Redesigning a Nanobody Against a Corynebacterium Killer Protein, One Edit at a Time

The target is the plasmid maintenance system killer protein from Corynebacterium, perhaps only one domain of it. Proteins of this family are typically the toxin half of a toxin–antitoxin pair.

Target sequence: MTRAYRRKIQILAAARDEQDLRRVKSLHLERLQGNRSGTSSIRITKQFRLVIRFETGEDGRIAVVIELVDYH

The binder is a nanobody of 116 residues, numbered here sequentially along the chain.

Starting design: QVQLQESGGGLVQPGGSLRLSCAASGDISRFMVMGWYRQSPGKQRELVATIFNVGFTTHVYSVKGRFTISRENAKNAWYLQMNSLKPEDTGVYYCHARSFSGEQSWGQGTQVTVSS

Co-folded model of the target and the binder:
Amino acid sequence: MTRAYRRKIQILAAARDEQDLRRVKSLHLERLQGNRSGTSSIRITKQFRLVIRFETGEDGRIAVVIELVDYH
Amino acid sequence: QVQLQESGGGLVQPGGSLRLSCAASGDISRFMVMGWYRQSPGKQRELVATIFNVGFTTHVYSVKGRFTISRENAKNAWYLQMNSLKPEDTGVYYCHARSFSGEQSWGQGTQVTVSS
């Protein structure tokens, strides 16, 4: 079980906006286009990415995971 | 190879509750992520809720506040508590897990029907 995985998920859980995630270069944040407009992807492992969306919560924006995607 | 088996589905009236269980045949601490998907008639399977090995959970907007994912490592199981059910929640619910090696496991599915 990798320390990088744990750190990346903790960063995601605490993130309030895309800037918080973009500061972490190993996440390789990418904004998605087309029918996935308004979402971003981040890399958790070499084989595994999350598609996320920020939504408004009580204390500002909160990251929500909407897809789990394999990388090839 | 870990096998997954869902239980707890059924027929329920709008506004009702169900609790889905996913029983794993092995140690779930090996999973990076565990979750629930659903598939409504004529639609593609969609992610509903996720719990990560470190304990962080997320739920899609359509079920936020109504559904709660949780787990019991000692029982090698995770759950989906579904409250305030709506007809649009009708579908087959699958539990799913992914190991750190990238291996995926799927249950066979349990039917949830919300109808008056």

Both the structures and the rankings below come from computer models, and no experiment has tested any of them.

In the starting model, the second binding loop (CDR2) lies over a largely greasy part of the target. Phe52 sits among target residues Tyr5, Ile9, Leu50 and Val65. Val54 touches Arg6 and Ile9, Phe56 meets Ile9, Leu12 and Ala13, and Thr58 rests on Val65. Asn53 in CDR2 and Met32 in CDR1 each hydrogen-bond to target Tyr5 through their backbones. Framework Leu47 covers target Ile66, Glu67 and Leu68. In CDR3, Phe100 meets Tyr5, while Arg98 lies on Phe48 and forms a salt bridge with Asp70, which also takes a hydrogen bond from Gln104. Each design below changes the current lead, which at first is this starting design.

1. Problem: Thr50, in CDR2, makes only light contact with target Leu68. What does a long, charged side chain do here, in Thr50→Arg?
Solution: The design ranks far worse, and the current lead stays. The model cannot place Arg50 dependably, so no new contact can be claimed. A likely reason is that a bulky positive charge suits the greasy surroundings of Leu68 poorly.

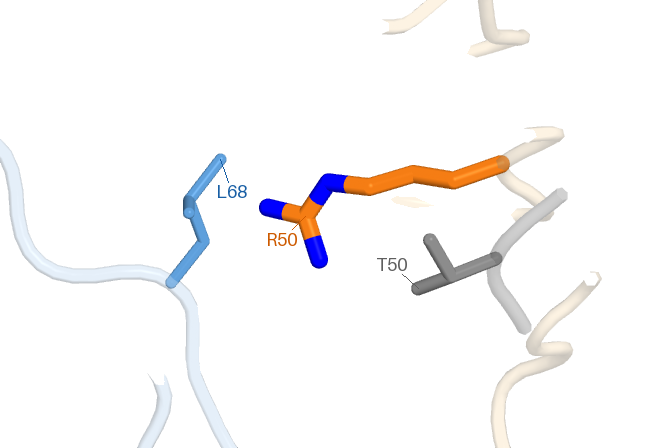
The edit Thr50→Arg near target Leu68, with the old side chain in gray, the new one in orange and the target residue in blue. Dashes in these pictures mark polar contacts in a single prediction; the description keeps to bonds found in a majority of the models.

2. Problem: Arg98 in CDR3 lies against target Phe48 and pairs with the negative charge of Asp70. Is a polar but neutral side chain enough, in Arg98→Gln?
Solution: No, this design ranks worse and is not carried forward. Gln98 has no reliable modelled position. Glutamine cannot form a salt bridge with Asp70, which may account for part of the drop.

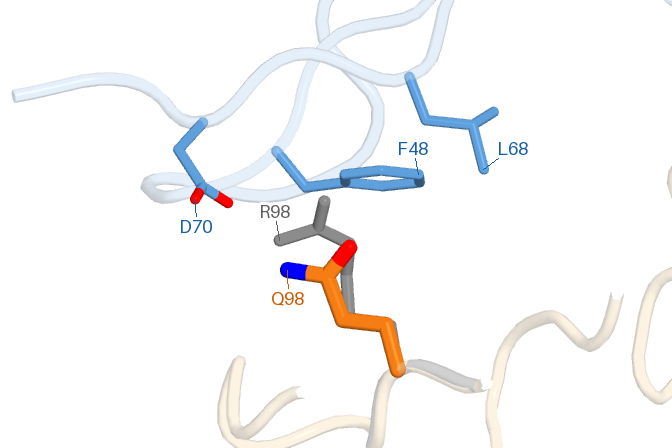
The edit Arg98→Gln, laid onto the earlier design's pose, near target Phe48, Leu68 and Asp70.

3. Problem: Two CDR3 positions change together in Arg98→Tyr/Phe100→Tyr. Can tyrosine serve at both?
Solution: The pair ranks worse, so the current lead is kept. Tyr98 only grazes target Gln47, Phe48 and Asp70, whereas Tyr100 still rests on Tyr5 as Phe100 did. Asn53 loses its packing against Tyr5. The missing charge at 98 is one plausible cause, but the two edits cannot be separated here.

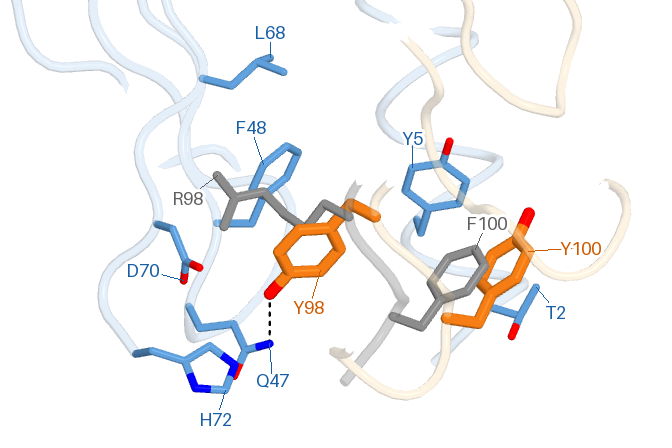
The edits Arg98→Tyr/Phe100→Tyr near target Thr2, Tyr5, Gln47, Phe48, Leu68, Asp70 and His72.

4. Problem: Val54→Thr/Arg98→Phe puts a hydroxyl into CDR2 and an aromatic ring into CDR3. Where does the pair land?
Solution: It ranks about level with the current lead, which therefore stays. Thr54 keeps Val54's contacts with target Arg6 and Ile9 and adds Tyr5. Phe98 holds on to Phe48 and gains Leu68, but gives up the salt bridge with Asp70. Elsewhere, Leu47 loses Glu67 and Leu68, and Gln104 loses its hydrogen bond to Asp70. A gain at one position may be hiding a cost at the other, though this design alone cannot show it.

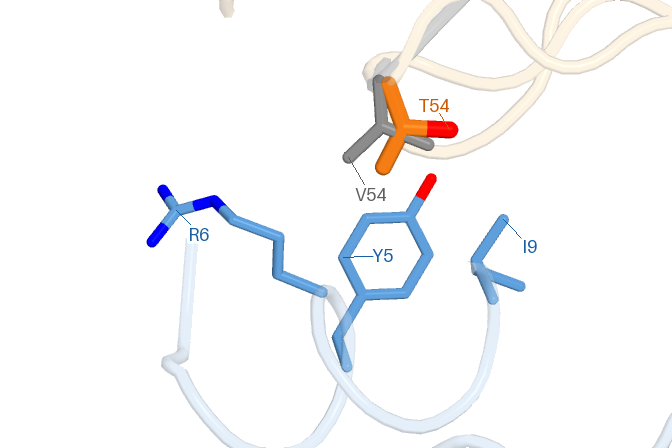
The edit Val54→Thr near target Tyr5, Arg6 and Ile9.

5. Problem: Phe56 in CDR2 covers target Ile9, Leu12 and Ala13. Does a smaller greasy side chain suffice, in Phe56→Val?
Solution: The ranking falls, and the edit is dropped. Val56 has no trustworthy placement in the model. Valine is still greasy but much smaller than phenylalanine, so it probably covers less of this patch.

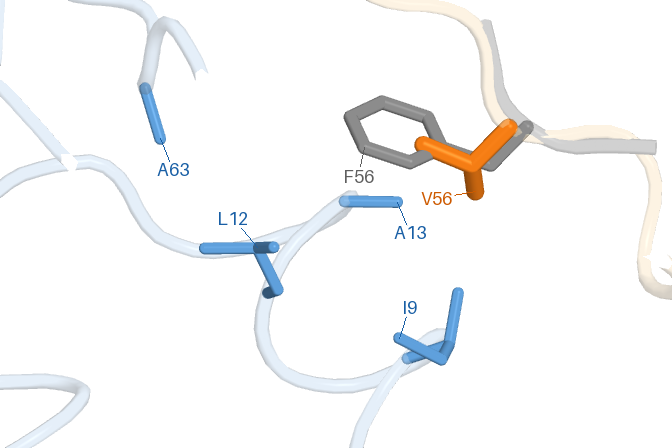
The edit Phe56→Val near target Ile9, Leu12, Ala13 and Ala63.

6. Problem: What remains at position 98 when the side chain is removed altogether, in Arg98→Gly?
Solution: This design, too, ranks worse than the current lead, which is unchanged. Gly98 has only a slight contact with target Phe48, and the salt bridge with Asp70 is gone. Some neighbors gain contacts: Met32 with Ile44, Val54 with Tyr5, and Gln104 with Phe48. Others lose them: Leu47 with Leu68, and Phe56 with Leu12. Glycine has neither the bulk nor the charge of arginine, and the gains nearby do not seem to make up for that.

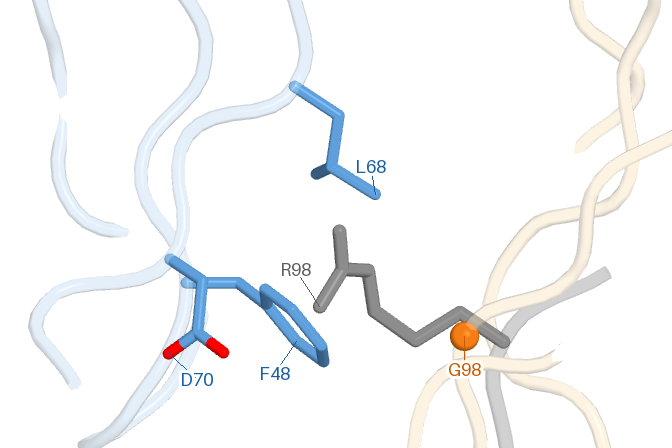
The edit Arg98→Gly near target Phe48, Leu68 and Asp70.

7. Problem: Methionine is long and greasy but has no ring. Can it stand in for the aromatic side chain in Phe56→Met?
Solution: It ranks worse, and Phe56 is retained. Yet Met56 reaches the same three target residues, Ile9, Leu12 and Ala13, so its own contacts do not explain the result. Leu47 loses Leu68 and Gln104 loses its hydrogen bond to Asp70. The absent aromatic ring may matter, but that is only a guess.

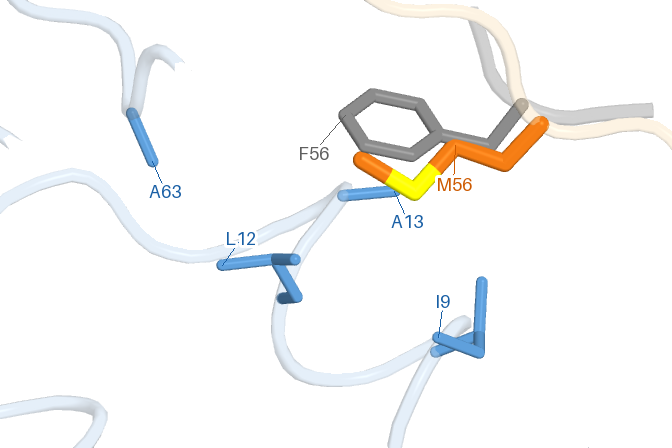
The edit Phe56→Met near target Ile9, Leu12, Ala13 and Ala63.

8. Problem: Val54 touches target Arg6 and Ile9. What happens when it is trimmed, in Val54→Ala?
Solution: The trimmed design ranks worse, leaving the current lead in place. Ala54 makes faint contact with Tyr5 and Ile9 and none with Arg6. Leu47 also loses Glu67 and Leu68, and Gln104 its hydrogen bond to Asp70. Alanine is probably too small to fill the space here.

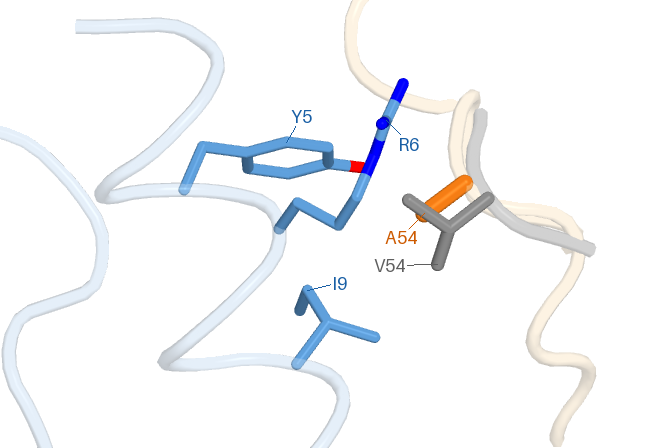
The edit Val54→Ala near target Tyr5, Arg6 and Ile9.

9. Problem: Phe52→Trp/Arg98→Lys enlarges the ring at the middle of CDR2 and swaps one positive charge for another in CDR3. Are these gentle substitutions tolerated?
Solution: Together they rank worse, and neither is kept. The model places neither Trp52 nor Lys98 with confidence. Tryptophan's extra size could be a poor fit among Tyr5, Ile9, Leu50 and Val65, but the lysine may be just as responsible.

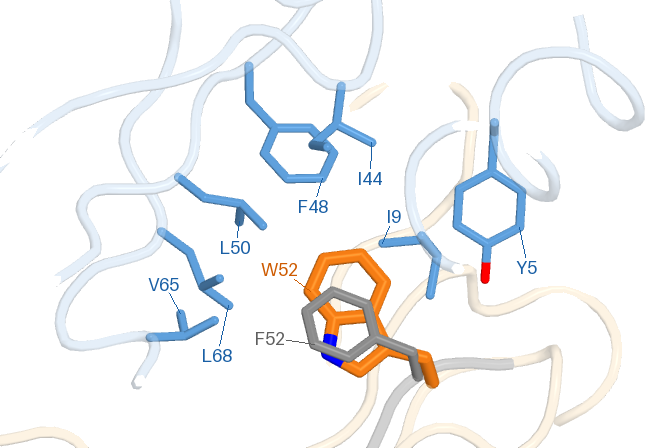
The edit Phe52→Trp near target Tyr5, Ile9, Ile44, Phe48, Leu50, Val65 and Leu68.

10. Problem: Phe52 alone now changes, to a small polar residue, in Phe52→Asn. Can this site accept polarity?
Solution: Apparently not: the design ranks far worse, and the current lead holds. Asn52 has no dependable position. Asparagine is a likely mismatch for the mostly greasy cluster that Phe52 occupies.

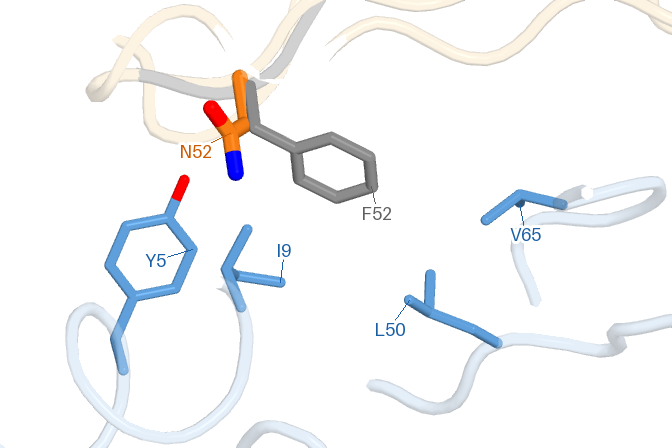
The edit Phe52→Asn, laid onto the earlier design's pose, near target Tyr5, Ile9, Leu50 and Val65.

11. Problem: Val54→Thr was seen earlier beside a change at position 98. How does it do alone, with Arg98 intact?
Solution: It ranks far better and becomes the current lead. Thr54 keeps target Arg6 and Ile9 and adds Tyr5. Threonine is about the size of valine but carries a hydroxyl, which may suit this mixed, partly polar spot. Since the earlier pair only matched the starting design, Arg98→Phe probably cancelled the benefit there.

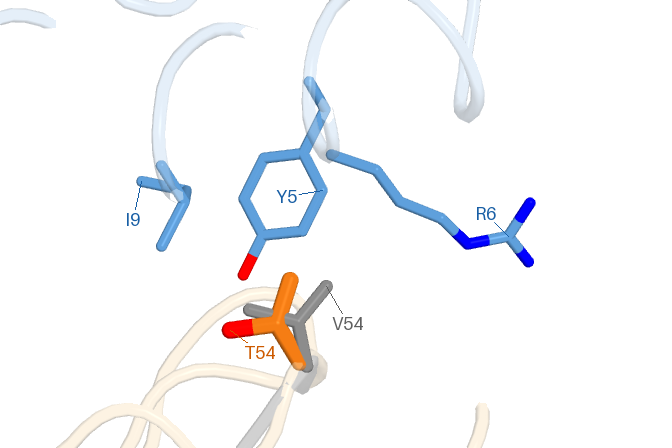
The edit Val54→Thr, made alone, near target Tyr5, Arg6 and Ile9.

12. Problem: In the current lead, Thr58 rests on target Val65, and its side chain hydrogen-bonds to that residue's backbone. Would a greasier side chain be better, in Thr58→Ile?
Solution: It ranks far worse, so Thr58 stays. Ile58 still lies against Val65, but the hydrogen bond is gone, since isoleucine's side chain cannot form one. That loss is the likeliest reason. Leu47 also loses Leu68, and Phe52 loses Val65.

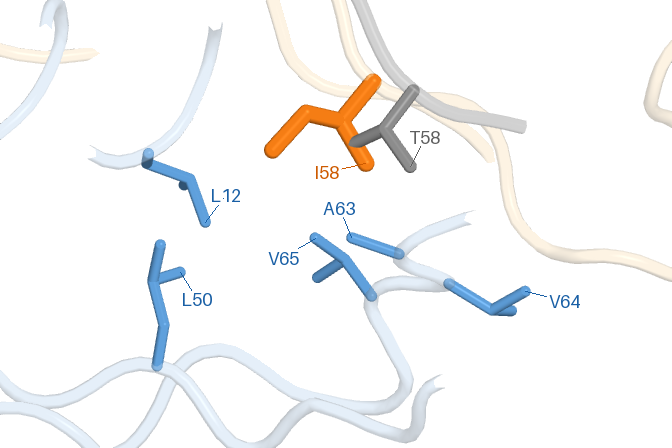
The edit Thr58→Ile near target Leu12, Leu50, Ala63, Val64 and Val65.

13. Problem: Thr54→Ile replaces the hydroxyl with more greasy bulk. Does added size pay at this position?
Solution: The design ranks worse than the current lead, which keeps Thr54. Ile54 still touches target Arg6 and Ile9 but no longer Tyr5. The missing hydroxyl may be part of the cause, so size alone does not seem to be what this site needs.

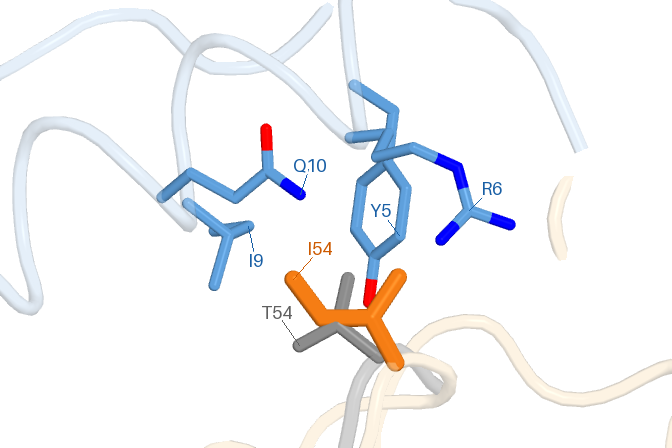
The edit Thr54→Ile near target Tyr5, Arg6, Ile9 and Gln10.

14. Problem: How much rests on the ring of Phe52? Phe52→Ala removes it.
Solution: A great deal, it seems, because the design ranks far worse and is set aside. Ala52 has no reliable placement. Alanine is greasy but small, and likely leaves much of the space between Tyr5, Ile9, Leu50 and Val65 unfilled.

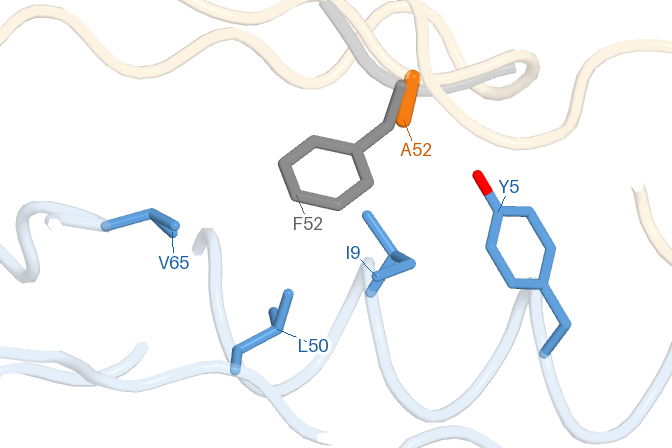
The edit Phe52→Ala, laid onto the earlier design's pose, near target Tyr5, Ile9, Leu50 and Val65.

15. Problem: His59→Ile/Phe100→Tyr changes a CDR2 residue that lightly touches target Val64 and a CDR3 residue that sits on Thr2 and Tyr5. What is the combined effect?
Solution: The pair ranks worse, and the current lead remains. Both new side chains keep the contacts of the old ones, so the edited positions do not explain the drop. Nearby, Asn53 and Thr54 lose their packing on Tyr5, but which edit is to blame is unclear.

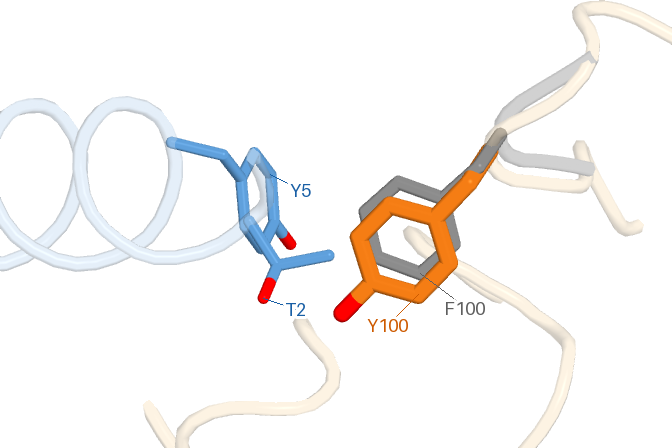
The edit Phe100→Tyr near target Thr2 and Tyr5.

16. Problem: Thr58→Ser/Ser101→Gly trims one residue that bonds to the target and another, in CDR3, that has no steady contact with it. Is anything lost?
Solution: The design ranks better and becomes the current lead. Ser58 preserves both the side-chain hydrogen bond to the backbone of Val65 and the packing on that residue. Gly101, like Ser101, has no steady contact. Serine's hydroxyl explains why position 58 still works, but the contacts do not show where the gain comes from, nor which edit supplies it.

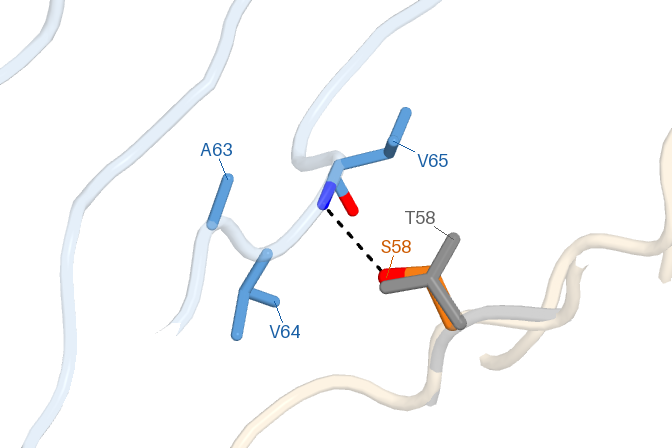
The edit Thr58→Ser near target Ala63, Val64 and Val65.

17. Problem: Ser58→Leu/Arg98→Glu places a greasy side chain in CDR2 and reverses a charge in CDR3, where Arg98 now lies on target Phe48. Can the interface absorb both?
Solution: It ranks far worse, and both edits are discarded. Neither new side chain has a dependable position. Leucine, like isoleucine before it, cannot make the side-chain hydrogen bond to Val65, but the share due to Glu98 cannot be isolated.

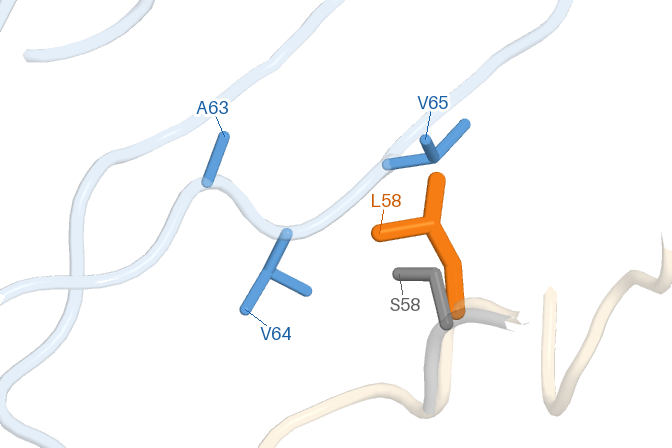
The edit Ser58→Leu, laid onto the earlier design's pose, near target Ala63, Val64 and Val65.

18. Problem: Leucine is greasy and larger than alanine. Can it replace the ring in Phe52→Leu?
Solution: The result is far worse, and Phe52 is kept. Leu52 touches only target Ile9, and the whole binder shifts. Met32 and Asn53 lose their backbone hydrogen bonds to Tyr5, and Leu47 loses Val65. Met32 gains Ile44 and Leu68, and Tyr37 gains a hydrogen bond to the backbone of Ile66, without rescuing the ranking. Leucine probably lacks the size and flat aromatic surface this site needs.

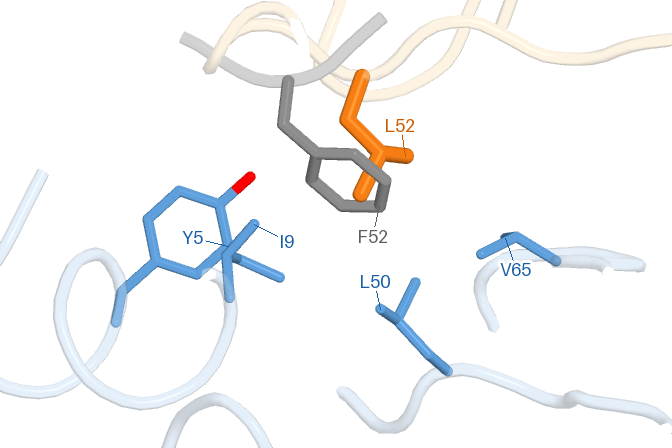
The edit Phe52→Leu near target Tyr5, Ile9, Leu50 and Val65.

19. Problem: Phe100 in CDR3 rests on target Tyr5. Does a greasy side chain without a ring do the same job, in Phe100→Leu?
Solution: It ranks worse, and the current lead stands. Leu100 has no steady contact with the target, and Thr54 loses Tyr5. Asn53 exchanges its backbone hydrogen bond to Tyr5 for one made by its side chain. The loss of an aromatic partner for Tyr5 is a reasonable explanation.

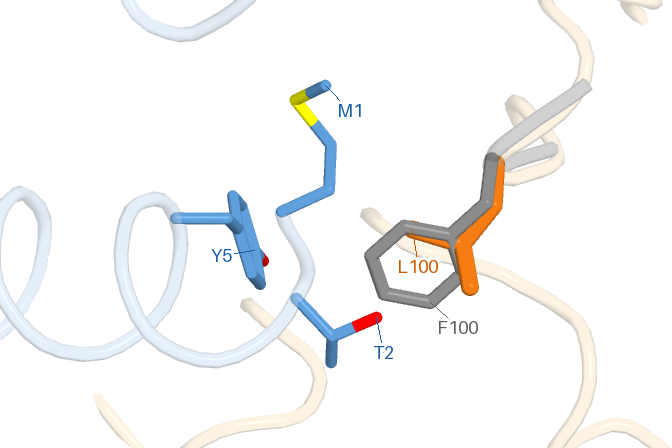
The edit Phe100→Leu near target Met1, Thr2 and Tyr5.

The best design overall is the one from paragraph 16, which carries Val54→Thr/Thr58→Ser/Ser101→Gly and ranks far better than the start.

Final design: QVQLQESGGGLVQPGGSLRLSCAASGDISRFMVMGWYRQSPGKQRELVATIFNTGFTSHVYSVKGRFTISRENAKNAWYLQMNSLKPEDTGVYYCHARSFGGEQSWGQGTQVTVSS

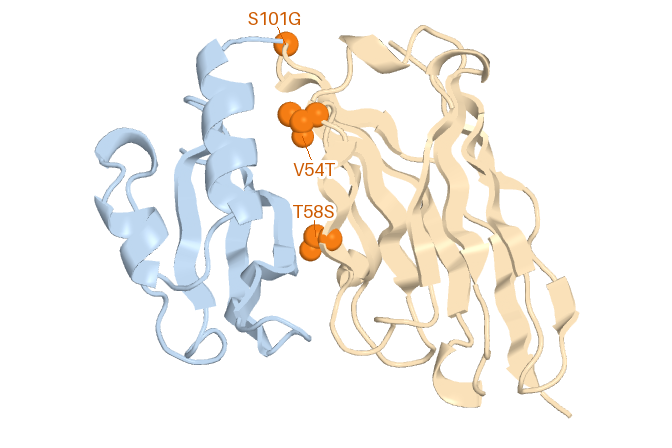
The whole final complex, with the target in pale blue, the binder in pale orange and the side chains that differ from the start as orange spheres.

What does this target want from a binder? The predictions favor a CDR2 that is greasy and aromatic at its core, with small hydroxyl-bearing residues at chosen points. Position 52 is the most demanding: phenylalanine fits among target Tyr5, Ile9, Leu50 and Val65, while asparagine, alanine and leucine all rank far worse. Tryptophan also fails, though only alongside a change at 98. Position 56 favors phenylalanine against Ile9, Leu12 and Ala13, since valine and methionine both rank worse.

Position 54 favors threonine, which reaches Tyr5, Arg6 and Ile9; valine, alanine and isoleucine all rank lower. Position 58 favors a small side chain that can hydrogen-bond to the backbone of Val65. Threonine and serine both do, and serine appears in the best design, though its share of that gain is unproven. Isoleucine is strongly disfavored, and leucine fails in a pair.

In CDR3, keeping Arg98 is the safest choice, as no replacement improves the ranking. Glutamine and glycine fail alone; tyrosine, phenylalanine, lysine and glutamate were tried only in pairs. Its contact with Phe48 persists in the final model, but the salt bridge with Asp70 does not, so charge pairing is an uncertain explanation. Phe100 is best left aromatic against Tyr5: leucine ranks worse, and tyrosine keeps the contact but was tested only in pairs that rank worse. Finally, the predictions advise against a large charged residue at position 50, near Leu68.